# Tuning a minibinder against a plasmid stability protein-like protein

The surface this binder covers is mostly helical: a patch of alanine, isoleucine and phenylalanine side chains, with polar loops and exposed backbone alongside. It belongs to a plasmid stability protein-like protein from Rickettsiaceae.

Target sequence: MKYLLDTNVVSEIQKKKSNSQVAAWFSIIHSSQLYLSCITIGEIRKGISKLAKKDKIASLKLEKWLERIIIDYNERILNIDKEICEEWGELMSIDSTNAIDALIAAQAKQSNMILVTRNIKHYNMFNIKIFDPFN

Starting minibinder, 87 residues: SLPEILQKREANGELTPFQMFNVVSLIDQGLDKGPTDKEFEDIKIMVQVLFNFLKRNEDNKDDDYDELEEAYKEATKAIAEYEKSRQ

Backbone model:
Amino acid sequence: MKYLLDTNVVSEIQKKKSNSQVAAWFSIIHSSQLYLSCITIGEIRKGISKLAKKDKIASLKLEKWLERIIIDYNERILNIDKEICEEWGELMSIDSTNAIDALIAAQAKQSNMILVTRNIKHYNMFNIKIFDPFN
Amino acid sequence: SLPEILQKREANGELTPFQMFNVVSLIDQGLDKGPTDKEFEDIKIMVQVLFNFLKRNEDNKDDDYDELEEAYKEATKAIAEYEKSRQ
């Protein structure tokens, strides 16, 4: 069983005081079962770049965190290839409200992974496997 | 059970520092809410898992190791205080 984590879940499992239900789930999953989207790397970088304009020191902490995520996940960070793009187009025909959500869903569907998210409403129209670790 | 699964995974070297931070979170939250006797025994097992993790990694001390070691010290103090309060 393989899990594709959305950005909010990645942020939660990296906290010292994580949500107890998330912590219980994450503590027993093999790290080899956990995957990230390359889009998540971009979302984290966006946050770092915005924070650097306000608080350089805080942004450096996030920089170290991002470096760690890239090292820890390494080959388990999913890229976007032609096959993902074809699936993305099909999902956009169902719902084009959020192209990024559809792209993450395409990655989960093509890789036959469970998408781990608390935002079930964002994905339930795409007929993919979804798990909410907060509930 | 969660403590038994954690014991097994630690014995196989399968737990990461991030997973151990989440175990620490479970220990802290369990003690804060006032555990049942069974929950307290489970917490003690999880603290033992943290100790075993630290022993496995004592030759590669990094920032995570140091933070987890401090968490272990805090957890053992909290357990002792909880046991004392029950006498």

The binder's first helix lies against target S27, I28 and H30, while its second runs across target Q14, S18, S20, A23 and F26. All structures and binding effects here are computed predictions, not measurements. Each variant is made from, and compared with, the best design so far, called the incumbent.

## F21->E

Binder F21, in helix 2, has no steady target contact. What does a negative charge do here?

Result: The variant ranks about the same, and the incumbent stays. E21 forms a salt bridge with target R68, and binder F18 gains contact with target D72. The cost of pulling charges out of water may offset these gains.

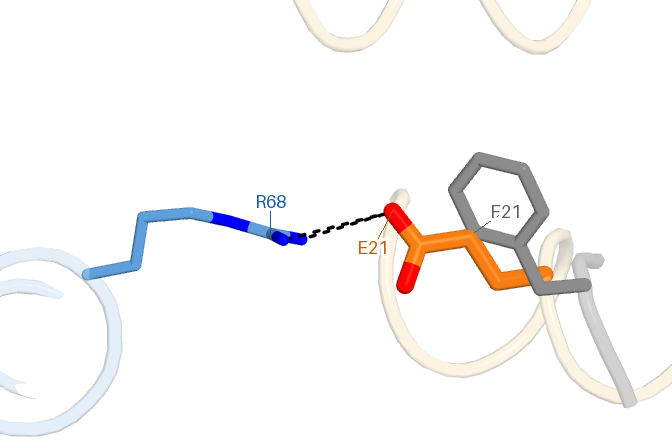
F21->E near target R68, with the old side chain gray, the new one orange and target residues blue. Only one of the repeated predictions is pictured each time, with dashes for its possible hydrogen bonds; only those that persist from model to model count as bonds in the text.

## L26->R

In helix 2, binder L26 rests against target S20, A23 and A24. How does arginine fare there?

Result: It is far inferior by the score, with no reliable binding pose. These small residues probably suit a nonpolar partner and offer little to compensate a buried charge.

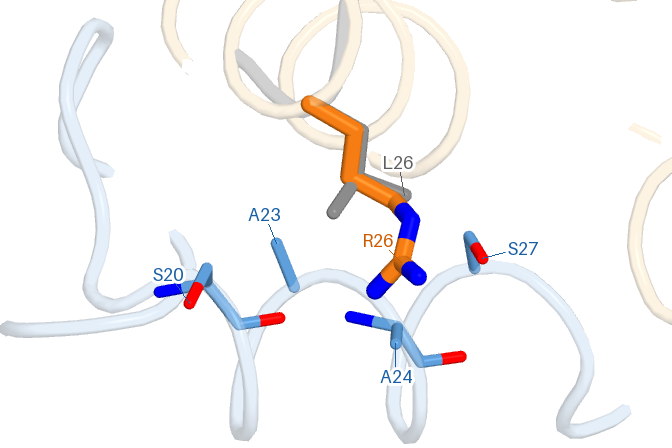
L26->R, overlaid on the earlier pose, with target S20, A23, A24 and S27.

## N22->R + D28->Y

Binder N22 hydrogen-bonds to target S18 and the I13 backbone, and touches A23 and F26. Binder D28, also in helix 2, has no steady contact. What if both change?

Result: The pair ranks far worse, and its placement is uncertain. Losing asparagine's short-range hydrogen bonds is the likelier cause, though neither mutation is tested alone.

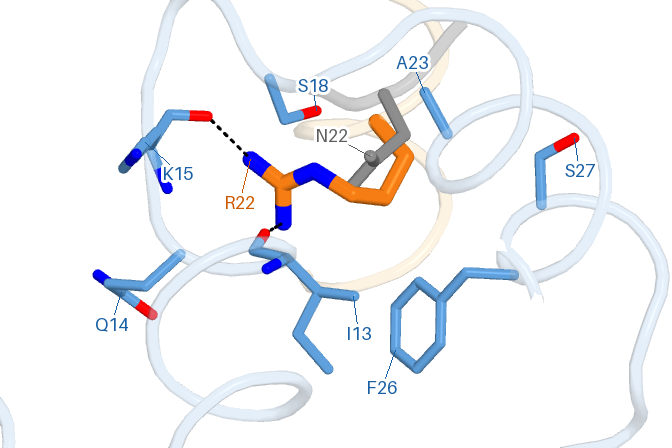
N22->R among target I13, S18, A23 and F26.

## S25->W

Binder S25, in helix 2, hydrogen-bonds to the backbone of target S18. What happens with a large aromatic ring instead?

Result: Tryptophan is computed to be strongly unfavorable, and no dependable complex emerges. It removes the hydroxyl and probably crowds the target loop.

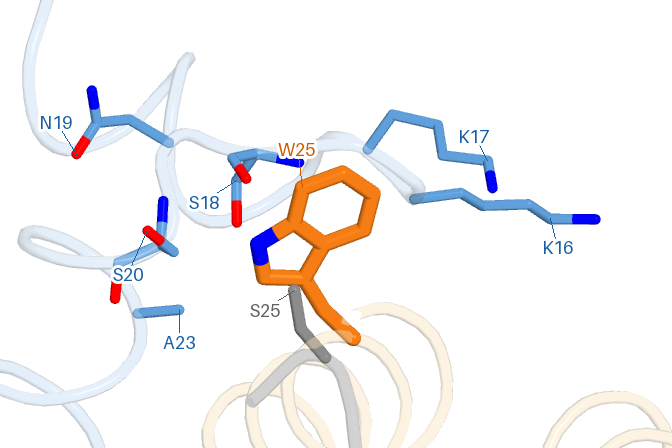
S25->W beside target K16, K17, S18 and S20.

## F18->R

From helix 2, binder F18 contacts target Q14, F26 and R68. Does arginine suit this spot?

Result: This variant ranks far worse and cannot be placed with confidence. A positive charge is plausibly a poor neighbor for both target R68 and the nonpolar F26.

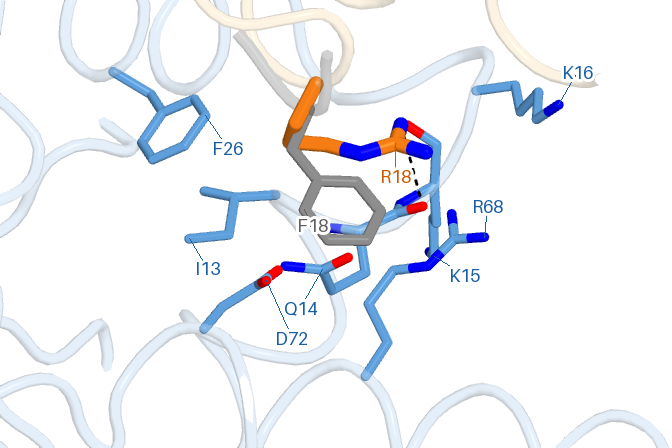
F18->R with target Q14, F26, R68 and nearby residues.

## L6->P + Q29->M

Binder L6, in helix 1, touches target S27 and I28. Binder Q29, in helix 2, touches target S20 and hydrogen-bonds to the S18 backbone. How do proline and methionine compare?

Result: Together they are far inferior by the score, leaving the pose unresolved. Proline may disrupt the helix, and methionine lacks glutamine's hydrogen-bonding amide, but the effects cannot be separated.

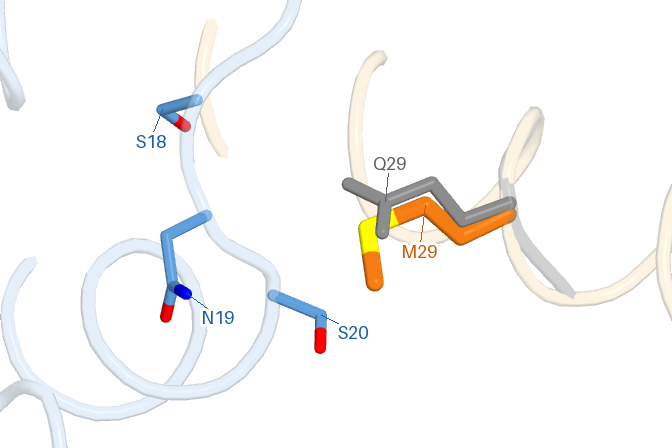
Q29->M, overlaid on the earlier pose, with target S18, N19 and S20.

## R9->M

Binder R9, in helix 1, lies against target H30 and hydrogen-bonds to it and to the I28 backbone. Can methionine take its place?

Result: The mutation is computed to be highly unfavorable. No clear pose remains, perhaps because methionine keeps much of arginine's reach but none of its side-chain hydrogen-bond donors.

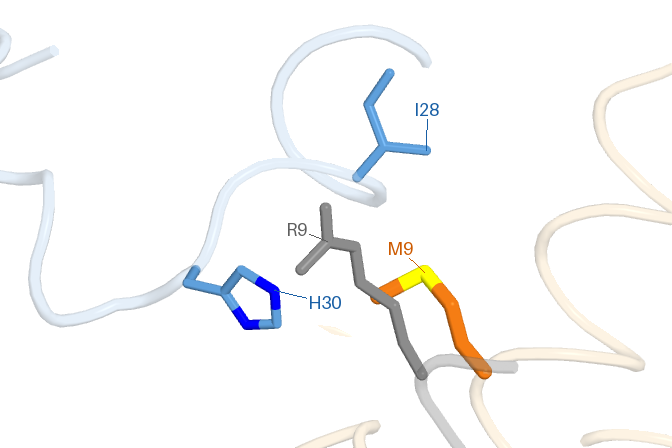
R9->M beside target I28 and H30.

## F18->T + E67->I

Binder F18 sits against target Q14, F26 and R68, while binder E67, in helix 4, makes no lasting contact. What do two beta-branched replacements do?

Result: The variant ranks worse, with no trustworthy pose. Threonine may be too small and polar to cover target F26, although the second mutation could contribute.

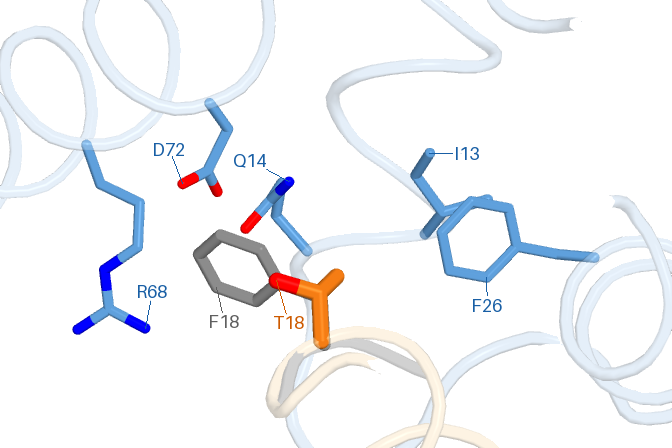
F18->T with target I13, Q14, F26, R68 and D72.

## E14->A

Binder E14, in the loop after helix 1, leans on target H30. What comes of trimming it to alanine?

Result: Alanine is inferior by the score, and the binding geometry is uncertain. A methyl group probably cannot reach the histidine.

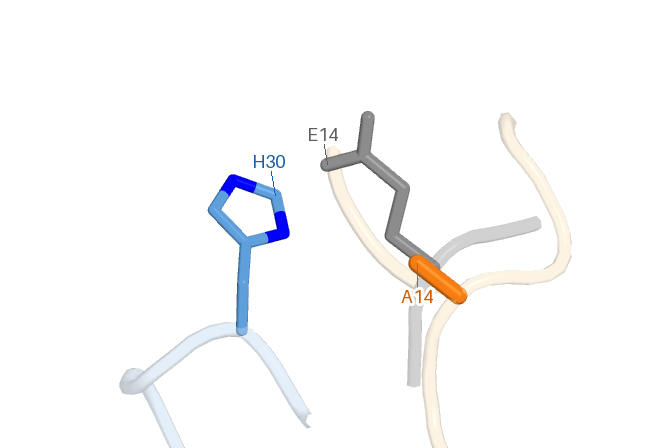
E14->A next to target H30.

## E14->L

Leucine is closer in size to binder E14, but nonpolar. How does it serve against target H30?

Result: It ranks far worse than the incumbent, again without a reliable pose. Taken with alanine, this suggests that glutamate's polarity or charge matters, beyond its bulk.

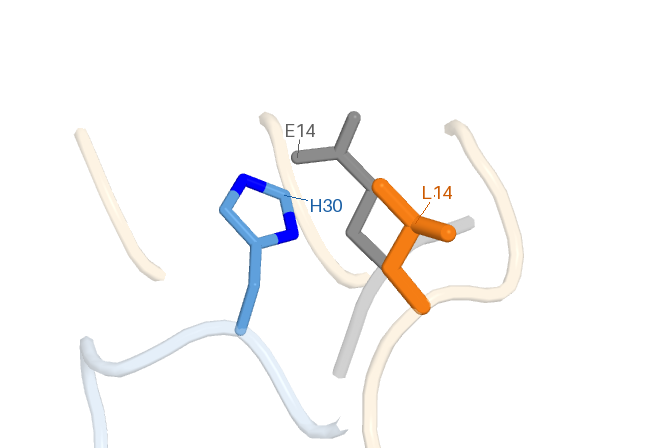
E14->L next to target H30.

## F18->L

Binder F18 presents an aromatic ring to target Q14, F26 and R68. What about a smaller, aliphatic side chain?

Result: Leucine is computed to be favorable, and this variant becomes the incumbent. L18 keeps target Q14 and F26 and trades R68 for I13. Unlike arginine or threonine it is wholly nonpolar, and it may fit this hydrophobic corner more closely than the ring.

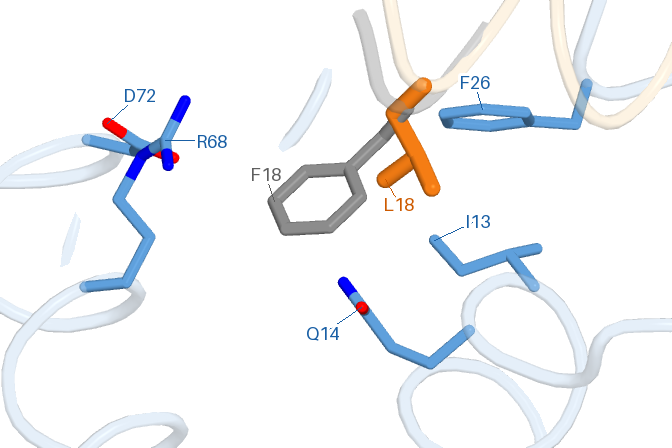
F18->L with target I13, Q14, F26, R68 and D72.

## I5->V + F21->Q

Binder I5, in helix 1, touches target I28, while binder F21 has no steady partner. What if the first shrinks and the second turns polar?

Result: The pair is superior by the score and joins L18 in the incumbent. V5 still touches target I28, and Q21 has no steady contact. Binder R9 gains a hydrogen bond to the target S27 backbone and packing against I28, but loses its I28 backbone bond and H30 packing. Binder S25 adds a hydrogen bond to target S18, and binder L6 leaves target I28. A small resettling of the interface may explain the gain, which cannot be credited to either mutation alone.

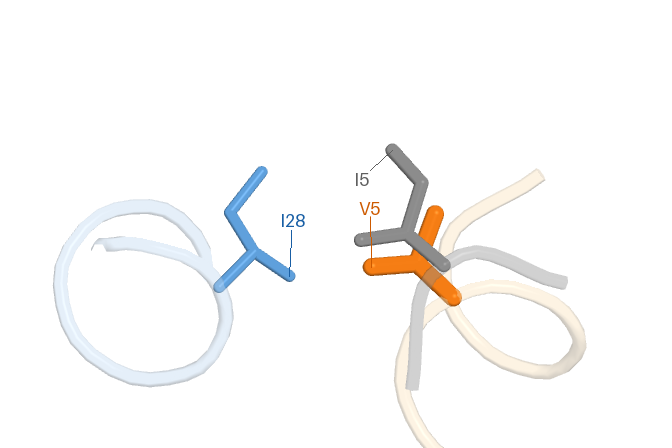
I5->V against target I28.

## L2->G + E67->I

In the incumbent, binder L2 in helix 1 rests on target A24, and binder E67 still has no steady contact. How do glycine and isoleucine fare?

Result: The combination ranks far worse. G2 only grazes target I28, and I67 finds no partner. Binder L6 regains target I28, while binder S25 loses its added bond to target S18. Glycine probably sacrifices packing and helix stability, but E67->I appears in both this and an earlier losing pair, so it may share the blame.

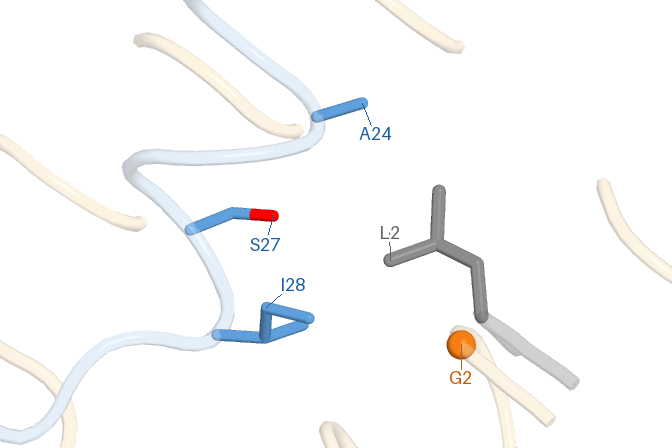
L2->G with target A24, S27 and I28.

## R9->I

Binder R9 now hydrogen-bonds to the backbone of target S27 and I29 and lies against I28. Does isoleucine suit that setting?

Result: By the score it is far inferior, and the complex is poorly defined. As with methionine, the likely problem is that a nonpolar side chain cannot bond to the target backbone.

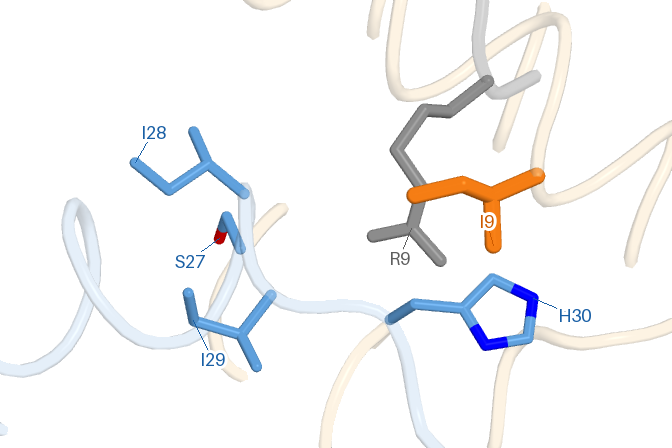
R9->I with target S27, I28, I29 and H30.

## S25->L

Binder S25 now hydrogen-bonds to both the backbone and side chain of target S18. What does leucine do here?

Result: The change is computed to be very unfavorable, with no convincing pose. Like tryptophan, leucine adds bulk and removes the hydroxyl, suggesting that this position needs to be small, polar or both.

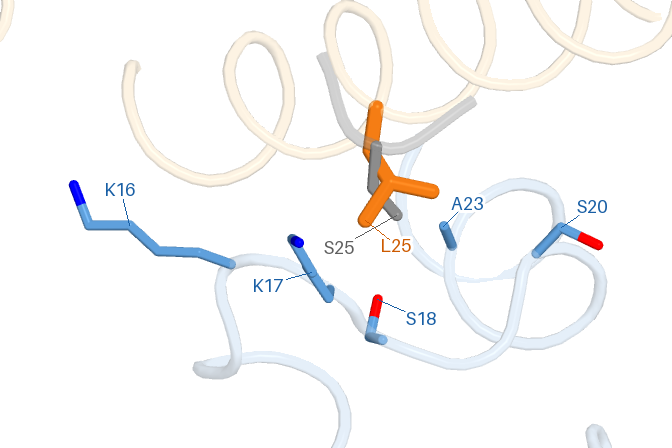
S25->L beside target K16, K17, S18, S20 and A23.

## L2->W

Binder L2 contacts target A24 from the start of helix 1. How does tryptophan compare?

Result: It ranks better and is carried forward. W2 covers target A24 and I28 and hydrogen-bonds to the A24 backbone, while binder L6 loses contact with target S27. The indole's broad face and NH donor probably outweigh that loss.

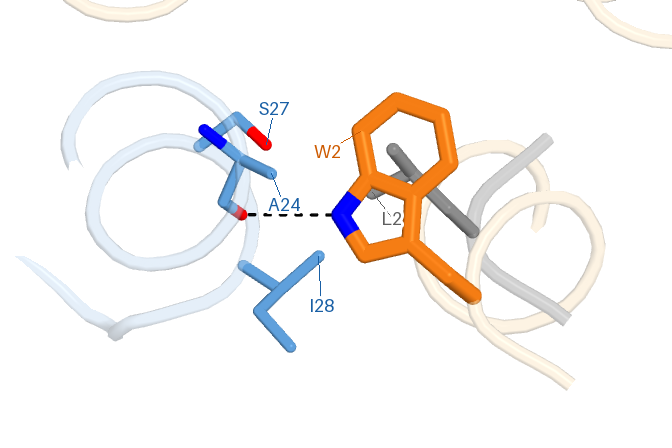
L2->W with target A24, S27 and I28.

## The final design: L2->W + I5->V + F18->L + F21->Q

This last incumbent is the overall best. It ranks far better than the start, and its interface is predicted with confidence.

Final sequence: SWPEVLQKREANGELTPLQMQNVVSLIDQGLDKGPTDKEFEDIKIMVQVLFNFLKRNEDNKDDDYDELEEAYKEATKAIAEYEKSRQ

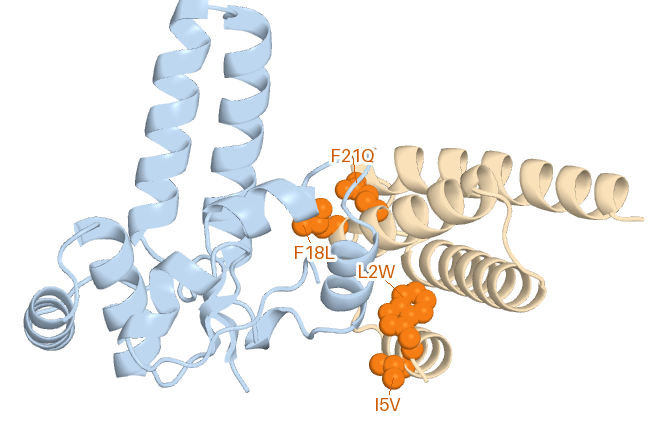
The final complex, with the target pale blue, the binder pale orange and side chains that differ from the start as orange spheres.

## What this target wants

The predictions favor nonpolar cover from two helices. In helix 1, binder W2 and V5 share target I28, with W2 also reaching A24. In helix 2, binder L18 meets target I13, Q14 and F26, and binder L26 covers target S20, A23 and A24.

They also favor polar side chains that bond to the target's backbone: binder R9 to target S27, Q19 to target F26 and I29, N22 to target I13, and S25 and Q29 to target S18. Acidic residues complete the modelled interface, with binder E14 against target H30 and binder D64 in a salt bridge with target R68. Binder Q19 and D64 are never mutated, and N22 and Q29 change only in pairs, so their importance is less certain.

For predicted binding, avoid arginine at binder positions 18 and 26, nonpolar replacements at 9 and 14, and bulky hydrophobic residues at 25. Glycine and proline in helix 1 also look risky, though that evidence comes from paired mutations.